The binder covers a surface of loops, helices and strands on the gamma-glutamylcyclotransferase AIG2-like domain-containing protein from Polynucleobacter. It is a minibinder of 63 residues and meets this surface with two helices. All structures and binding outcomes here are computed predictions, not measurements.

Target sequence: MTSPYLFVYGTLKSDACNPNANNLHQNAQLLGSAKWQGALYLVRNYPGAVRSTNGSEHVLGEIWKLNDPETLLISLDEYEECAPRSPKPHEYIRSLEPVHFEVEIVKAWVYIYNLDIDNLKKIESGNFINENQILIRRKNEDIRR

Starting binder: SEVDEEREKLLKSLPLAIRLYREAMKKNDGAGREQALASFLKFLRYFERKLARILARRAAEAQ

Co-folded model of the target and the binder:
């Protein structure tokens, strides 16, 4: 039996508005805020997290309990570019990780960024919401659609 | 066929993504709008890359 828990920190969070986030939200239960020992980077316009050996570095996110993890994770792997047919090297890898939820450690799936981070901007807070504030400052340029 | 079914399922997701983006832009201020844009752009990258792979598979099957 695969773990039914998924930790999300970016475009799959409860406030995200896209079809893949909707698929998750309609087929899982939000348990609450959680954190994972890692470092967060800005990949173009979305976040990518990597493991950290620094116990003071955490990625902030949410933990979800999936109703049918085998089915849903297949779909999410496609979205995260780590399915069998996704171009290699895969942009993310899915790994079962110790995630801190309340006073417990829960083994949850995490999509870990798998490409080079040397030229990526680090999100020091570990929280993509704070990076949205930074993106607003960058987006003072006129964007009309 | 499986390739055709995958293509149609993917194509159906684009109007939904557009609607979700437009609704988010109407409901939110600057911070929420930036998150809506990030979500939409990641979806578009996923969409373009997956569609390209489906079309390549279909072309290979036709040969």
């Amino acid at each position: 039996m695969t773990s039914p828990y998924l930790f999300v920190y970016g475009t799959l969070k409860s406030d995200a508005c896209n079809p893949n986030a909707n698929n998750l939200h309609q087929n899982a239960q939000l348990l609450g805020s959680a954190k994972w020992q890692g470092a967060l980077y800005l990949v173009r316009n979305y976040p990518g997290a990597v493991r950290s050996t620094n116990g003071s570095e955490h990625v902030l996110g949410e933990i979800w309990k999936l109703n049918d993890p085998e089915t849903l994770l297949i779909s999410l792997d496609e979205y995260e570019e780590c399915a069998p047919r996704s171009p290699k090297p895969h942009e993310y890898i899915r790994s079962l990780e110790p995630v801190h939820f309340e006073v417990e450690i829960v083994k949850a799936w995490v999509y870990i960024y798998n490409l080079d981070i040397d030229n990526l901007k680090k999100i020091e807070s570990g929280n993509f919401i704070n990076e949205n504030q930074i993106l607003i400052r960058r987006k003072n340029e006129d964007i009309r659609r | 066929s499986e390739v055709d079914e995958e293509r149609e399922k993917l194509l159906k997701s684009l109007p939904l993504a557009i609607r979700l983006y437009r609704e988010a832009m109407k409901k939110n201020d600057g911070a929420g709008r930036e998150q809506a844009l990030a979500s939409f752009l990641k979806f578009l990258r996923y969409f373009e890359r997956k569609l390209a792979r489906i079309l390549a598979r279909r072309a290979a099957e036709a040969q």

Helix 1 of the binder lays small and aliphatic side chains over target C17, N18 and P19. Helix 2 runs from target F128, past N45 and Y46, to a charged stretch containing E78, E80, E81 and R85. Each candidate makes swaps in the working design, the best binder so far.

## Candidate 1: L41E

Consider L41E, which is predicted to hurt binding. In helix 2, leucine rests against target N45. Glutamate keeps that contact and adds a hydrogen bond to N45, which may be too little to repay partly shielding a charge from water. The starting design stays.

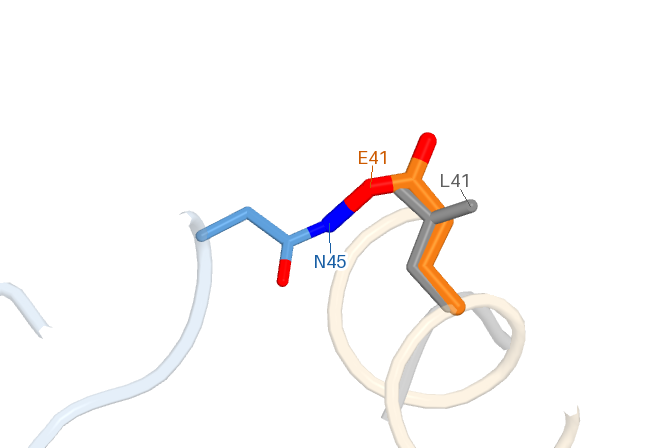
L41E beside target N45, with the old side chain gray, the new one orange and the target blue. In every panel, a dashed line is a polar contact in that particular model; the text goes by what most predictions agree on, which may be fewer bonds.

## Candidate 2: E6N, A38K, K42I

Against the working design, the predicted binding of E6N with A38K and K42I is judged worse. The swaps remove the charges paired with target R85 and E80, and put a long lysine where alanine fits against target N45 and F128. No reliable pose emerges to show which change matters.

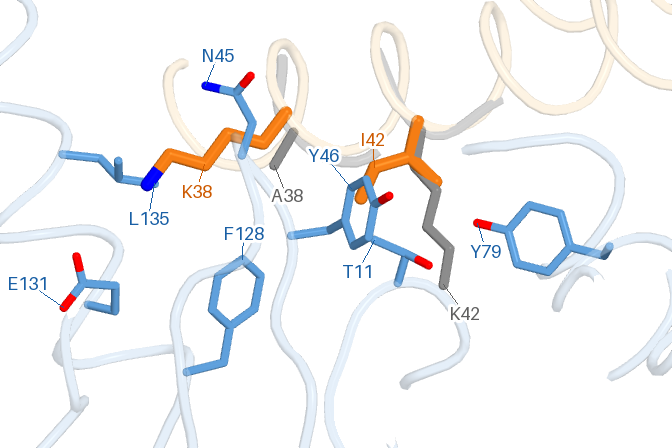
K42I and A38K laid onto the earlier pose, near target N45, Y46, Y79 and F128.

## Candidate 3: L16M, E34D, R49M

With L16M, E34D and R49M, predicted affinity probably sinks below the working design's. Beforehand, binder L16 touches target P19, E34 grazes target N132, and R49 forms a salt bridge with target E81. Methionine cannot keep that bridge, but the variant's placement is too uncertain to establish a cause.

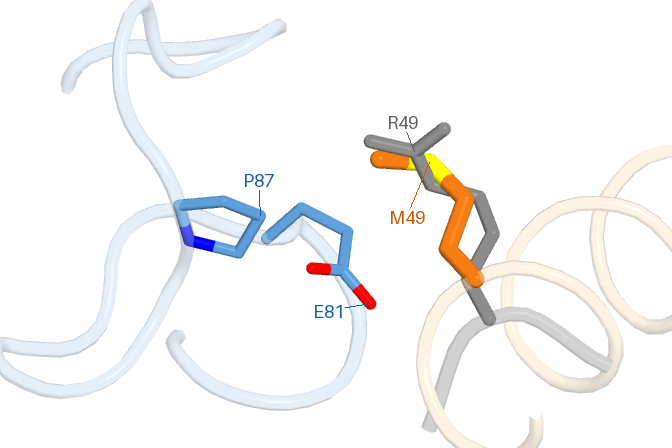
R49M beside target E81 and P87.

## Candidate 4: E34V

For E34V, the verdict is a predicted gain. This helix 2 position shifts from grazing target N132 to grazing F128. Binder Q35 gains contacts with target G10, D15 and A16, while binder S39 loses its hydrogen bonds to target C17 and N18. Valine may suit the aromatic neighbor or let the helix settle differently. E34V is carried forward.

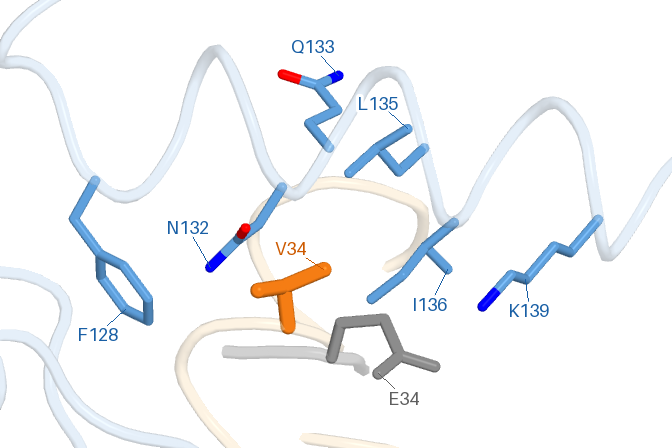
E34V near target F128, N132 and Q133.

## Candidate 5: Q35M

Now take Q35M, which leaves predicted binding about the same. Glutamine hydrogen-bonds to target D15 and the G10 backbone. Methionine fills the same niche without those bonds and also reaches target F128, while binder S39 regains its bond to the target C17 backbone. The trade appears even, and Q35 stays.

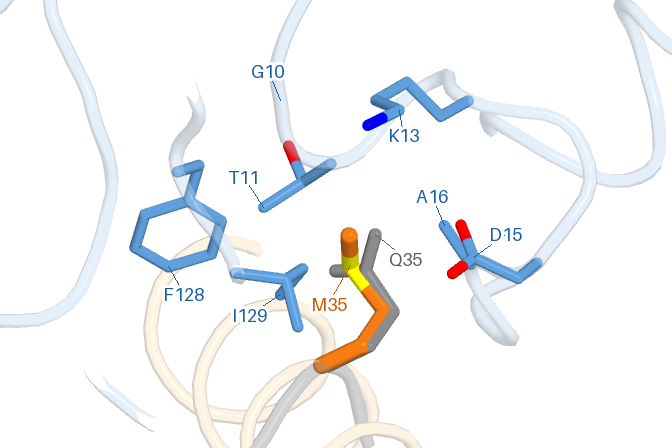
Q35M among target G10, D15, A16, F128 and I129.

## Candidate 6: R53W

R53W is weighed against the working design, and its predicted binding is worse. Arginine pairs with target E81 and touches P87, whereas tryptophan lies against target R85 and P87. In this setting, the new packing apparently fails to offset losing the salt bridge and binder A24's contact with target C17.

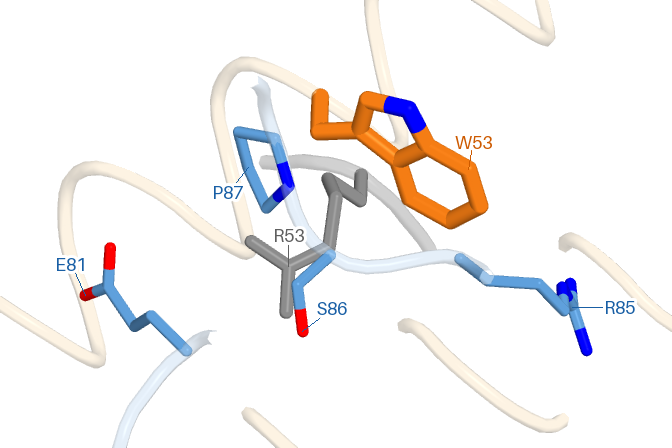
R53W beside target E81, R85 and P87.

## Candidate 7: A31S, R49W, R53I

With A31S, R49W and R53I, modelled affinity probably falls far below the working design's. Binder A31 only brushes target I129, but both arginines pair with target E81. Replacing them with hydrophobic residues may leave that carboxylate without a partner, though no dependable pose confirms this.

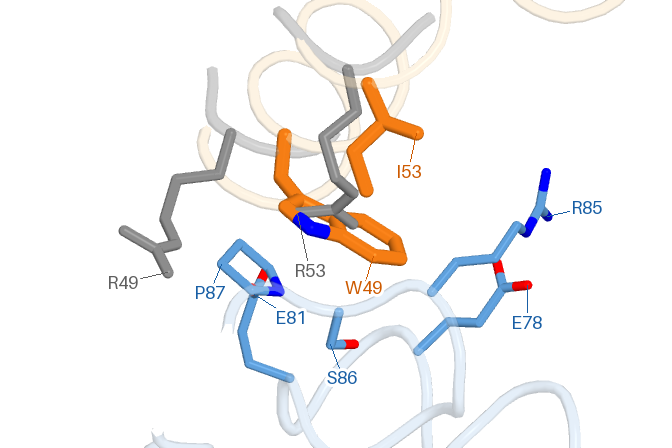
R49W and R53I laid onto the earlier pose, near target E81, R85 and P87.

## Candidate 8: S39Y, F43V, K50H

The verdict on S39Y, F43V and K50H is a large predicted loss. The original residues meet target N18, P19 and E78, respectively. Tyrosine may crowd a site sized for serine, valine may cover the proline poorly, and histidine may forfeit the salt bridge. The new arrangement is unresolved.

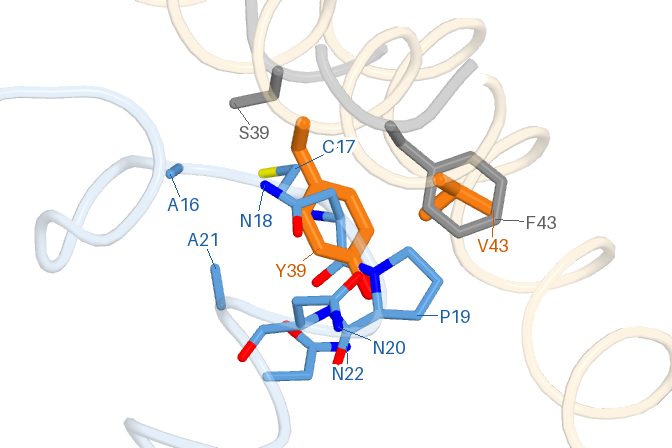
S39Y and F43V laid onto the earlier pose, near target C17, N18 and P19.

## Candidate 9: E6T, S39T, K42T

Turn to E6T, S39T and K42T, together predicted to hurt binding greatly. Binder K42 stretches along target Y46 and Y79 to pair with E80, a reach threonine lacks. The other swaps remove a partner for target R85 and add a branch beside N18. Without a trustworthy pose, these remain possible causes only.

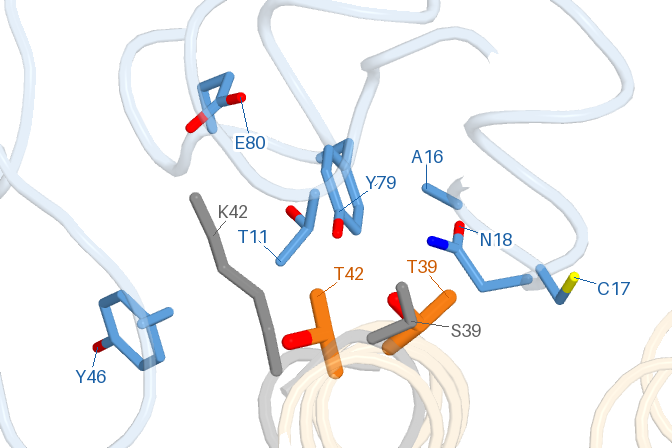
K42T and S39T laid onto the earlier pose, near target N18, Y46, Y79 and E80.

## Candidate 10: L41E, R49N, R53W

Compared with the working design, L41E with R49N and R53W is judged better in predicted binding. Where leucine touches only target N45, E41 forms a salt bridge with target R44, hydrogen-bonds to the N45 side chain and backbone, and meets target Y46. Binder N49 replaces the salt bridge to target E81 with a hydrogen bond, and W53 leaves E81 to lie against target R85.

L41E and R53W each lower predicted binding alone, so their value seems to depend on their surroundings. The shorter asparagine may let the helix reseat, but no candidate isolates it. All three swaps are carried forward.

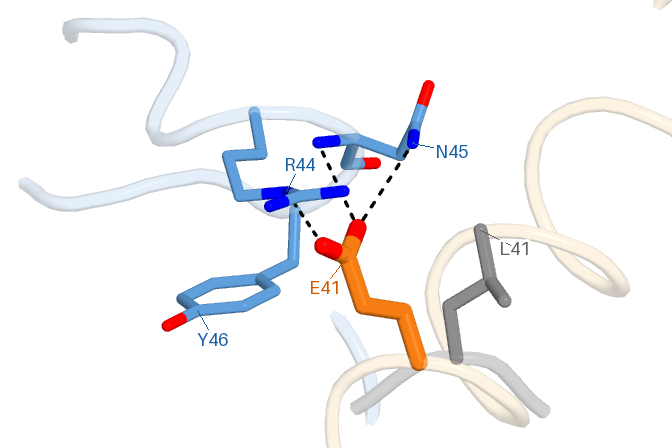
L41E beside target R44, N45 and Y46.

## Candidate 11: Q35M, L37I, K50Q

With Q35M, L37I and K50Q, predicted affinity probably rises above the working design's. Methionine trades hydrogen bonds for packing against target F128 and I129, and isoleucine keeps the contact with target N45. Glutamine gives up lysine's salt bridge to target E78 but turns a like-charge encounter with target R85 into a hydrogen bond. That relief plausibly contributes, though the credit cannot be divided. All three join the working design.

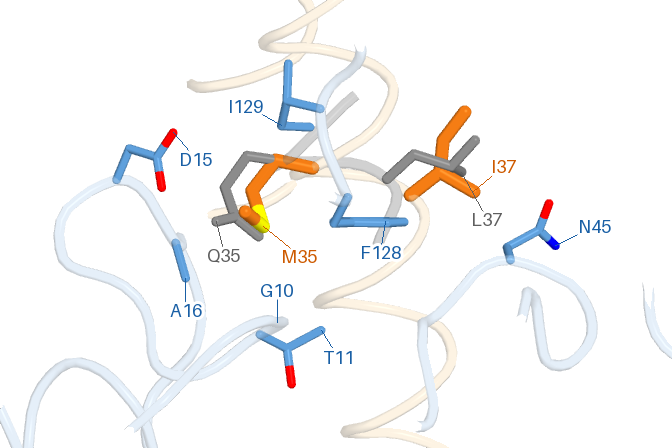
Q35M and L37I among target D15, A16, N45, F128 and I129.

## Candidate 12: M35R, S39D, Y46F

For M35R, S39D and Y46F, the computed verdict is a large loss. Charges enter methionine's niche by target F128 and serine's place by target N18, while binder Y46 loses its hydroxyl near target E78 and Y79. Burying charge could be costly, but the new contacts cannot be reliably assigned.

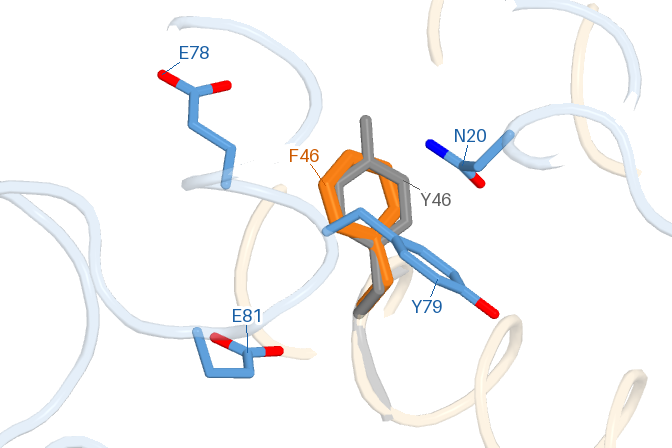
Binder Y46F laid onto the earlier pose, near target N20, E78, Y79 and E81.

## Candidate 13: D29S, V34E, Q50K

Consider D29S, V34E and Q50K, which are expected to weaken binding. In the binder's loop, S29 merely grazes target R138. Glutamate abandons valine's packing against target F128 and I129, and lysine regains the bridge to target E78 along with the like charge of R85. Both reversals fit the earlier trends.

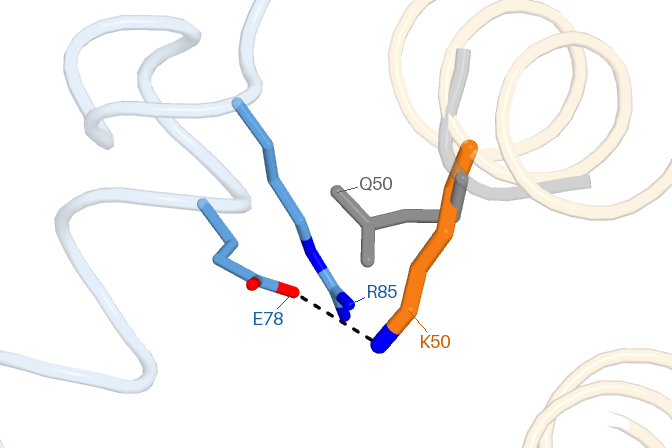
Q50K beside target E78 and R85.

## Candidate 14: I37L, F43V, R45P

Set against the working design, I37L with F43V and R45P is judged far worse in predicted binding. Binder R45 hydrogen-bonds to target Y46 and pairs with E91. Proline offers neither interaction and tends to break helices. The other swaps alter residues facing target N45 and P19, and no credible pose separates the effects.

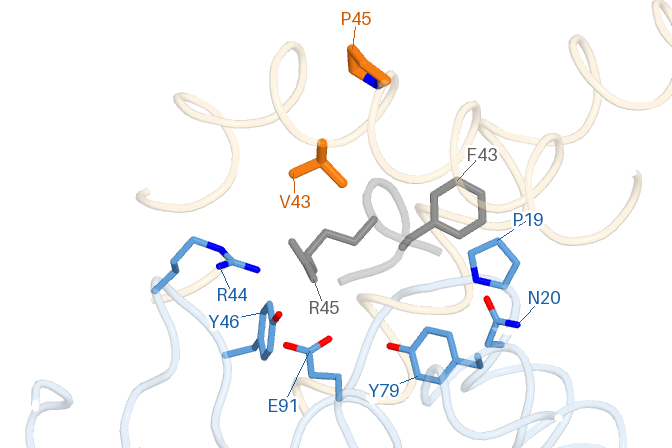
R45P and F43V laid onto the earlier pose, near target P19, R44, Y46 and E91.

## Candidate 15: L20R, A31R, W53Y

With L20R, A31R and W53Y, computed affinity probably drops far below the working design's. Leucine covers target C17, N18 and P19, but arginine only skims the area, and binder L16 also leaves P19. R31 loses alanine's contact with target Q133, while Y53 stays against target R85. Loosened helix 1 packing is a likely contributor.

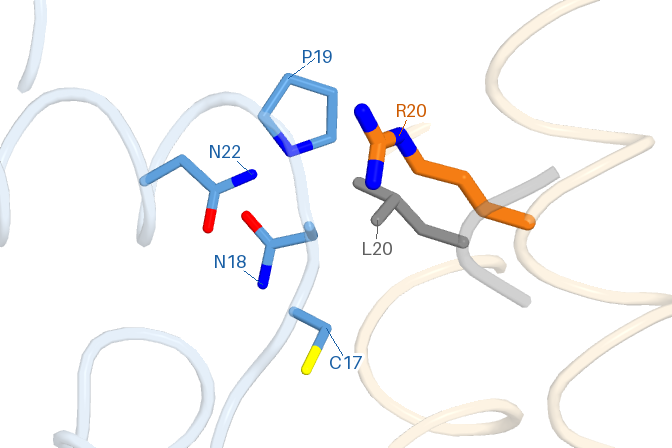
L20R beside target C17, N18, P19 and N22.

## Candidate 16: D29S, E41D, W53R

The verdict on D29S, E41D and W53R is a large predicted loss. S29 makes no lasting contact, and D41 keeps glutamate's partners, but R53 places a positive charge against target R85. Binder A24, A31 and F43 lose contact with target C17, Q133 and P19, respectively. Repulsion, or aspartate's shorter reach, may shift the binder.

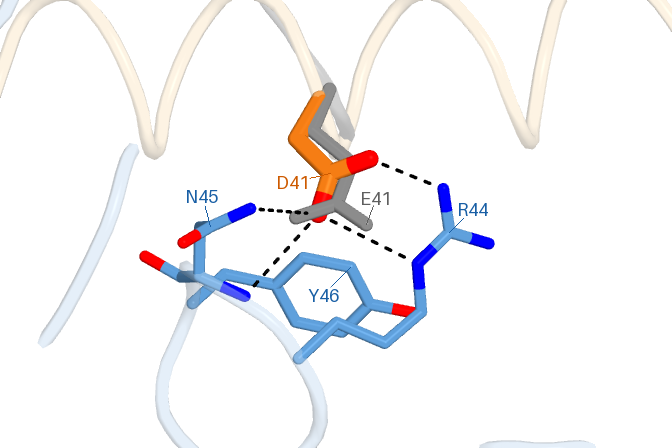
E41D beside target R44, N45 and Y46.

## Candidate 17: E41A, N49R, W53R

Now take E41A, N49R and W53R, predicted to harm binding severely. Alanine still touches target N45 but loses the hydrogen bonds there and the bridge to R44. Although R49 pairs with target E81 again, binder R53 and R57 both approach target R85, and Q50 loses its bond to it. The restored bridge appears insufficient compensation.

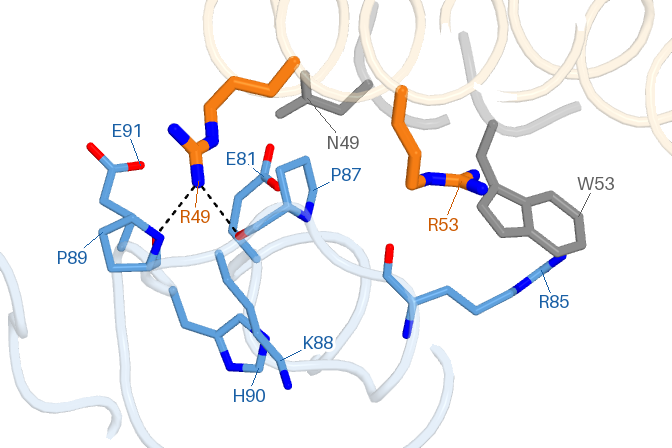
N49R and W53R near target E81, R85 and P87.

## Candidate 18: E6K, D29L, N49E

Relative to the working design, modelled binding for E6K with D29L and N49E is judged far worse. Binder D29 has no stable partner, but E6K reverses the charge paired with target R85, and N49E points an acid toward target E81. Repulsion is plausible at both sites, although the pose is uncertain.

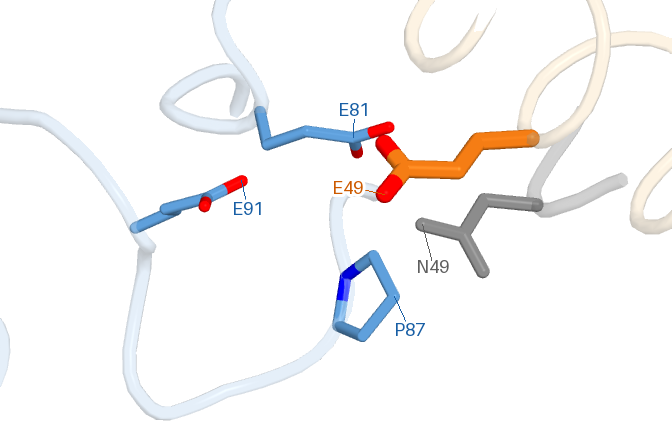
N49E laid onto the earlier pose, near target E81, P87 and E91.

## Candidate 19: V34E, E41D, Y46S

With V34E, E41D and Y46S, predicted affinity probably sinks below the working design's. Valine's packing against target F128 and I129 fades, while D41 retains glutamate's contacts. S46 still touches target Y79 and adds hydrogen bonds to E81 and the E78 backbone, but binder R45 leaves target Y46. The new bonds seem not to repay the lost packing.

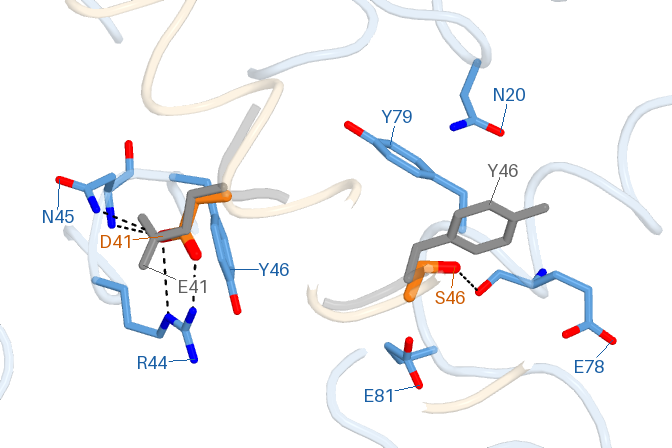
Binder E41D and Y46S near target R44, N45, Y46, E78, Y79 and E81.

## What the target asks of a binder

The best design is candidate 11, which carries E34V, Q35M, L37I, L41E, R49N, K50Q and R53W. It has a confidently modelled interface and is predicted to bind far better than the start.

Final binder: SEVDEEREKLLKSLPLAIRLYREAMKKNDGAGRVMAIASFEKFLRYFENQLAWILARRAAEAQ

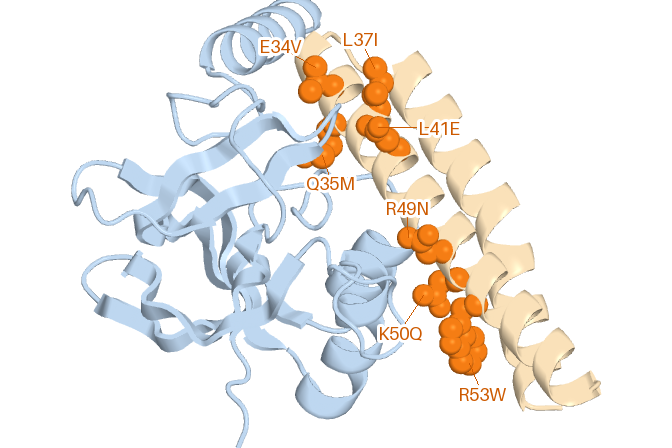
The final complex, with the target pale blue, the binder pale orange and side chains that differ from the start as orange spheres.

The predictions favor nonpolar cover on two patches. Binder L16, A17, L20, A24 and F43 cover target C17 to P19, with a small S39 alongside, while binder V34 and M35 meet target F128 and I129.

Along helix 2, they favor polar side chains of matching reach and charge: E41 for target R44 and N45, K42 for target E80, and R45 for target Y46 and E91. The binder's own Y46 supplies a ring against target E78 and Y79. Around target E81 and R85, the preferred set is neutral N49, Q50 and W53, with acidic E6 reaching over from helix 1.

The predictions disfavor charge on the nonpolar patches, bulk at binder position 39, short side chains at 42, proline within helix 2, and like charges facing target E81 or R85. Most of these preferences are inferred from grouped swaps, and E41 and W53 are favored only in combination with N49, so the three are best treated as a set.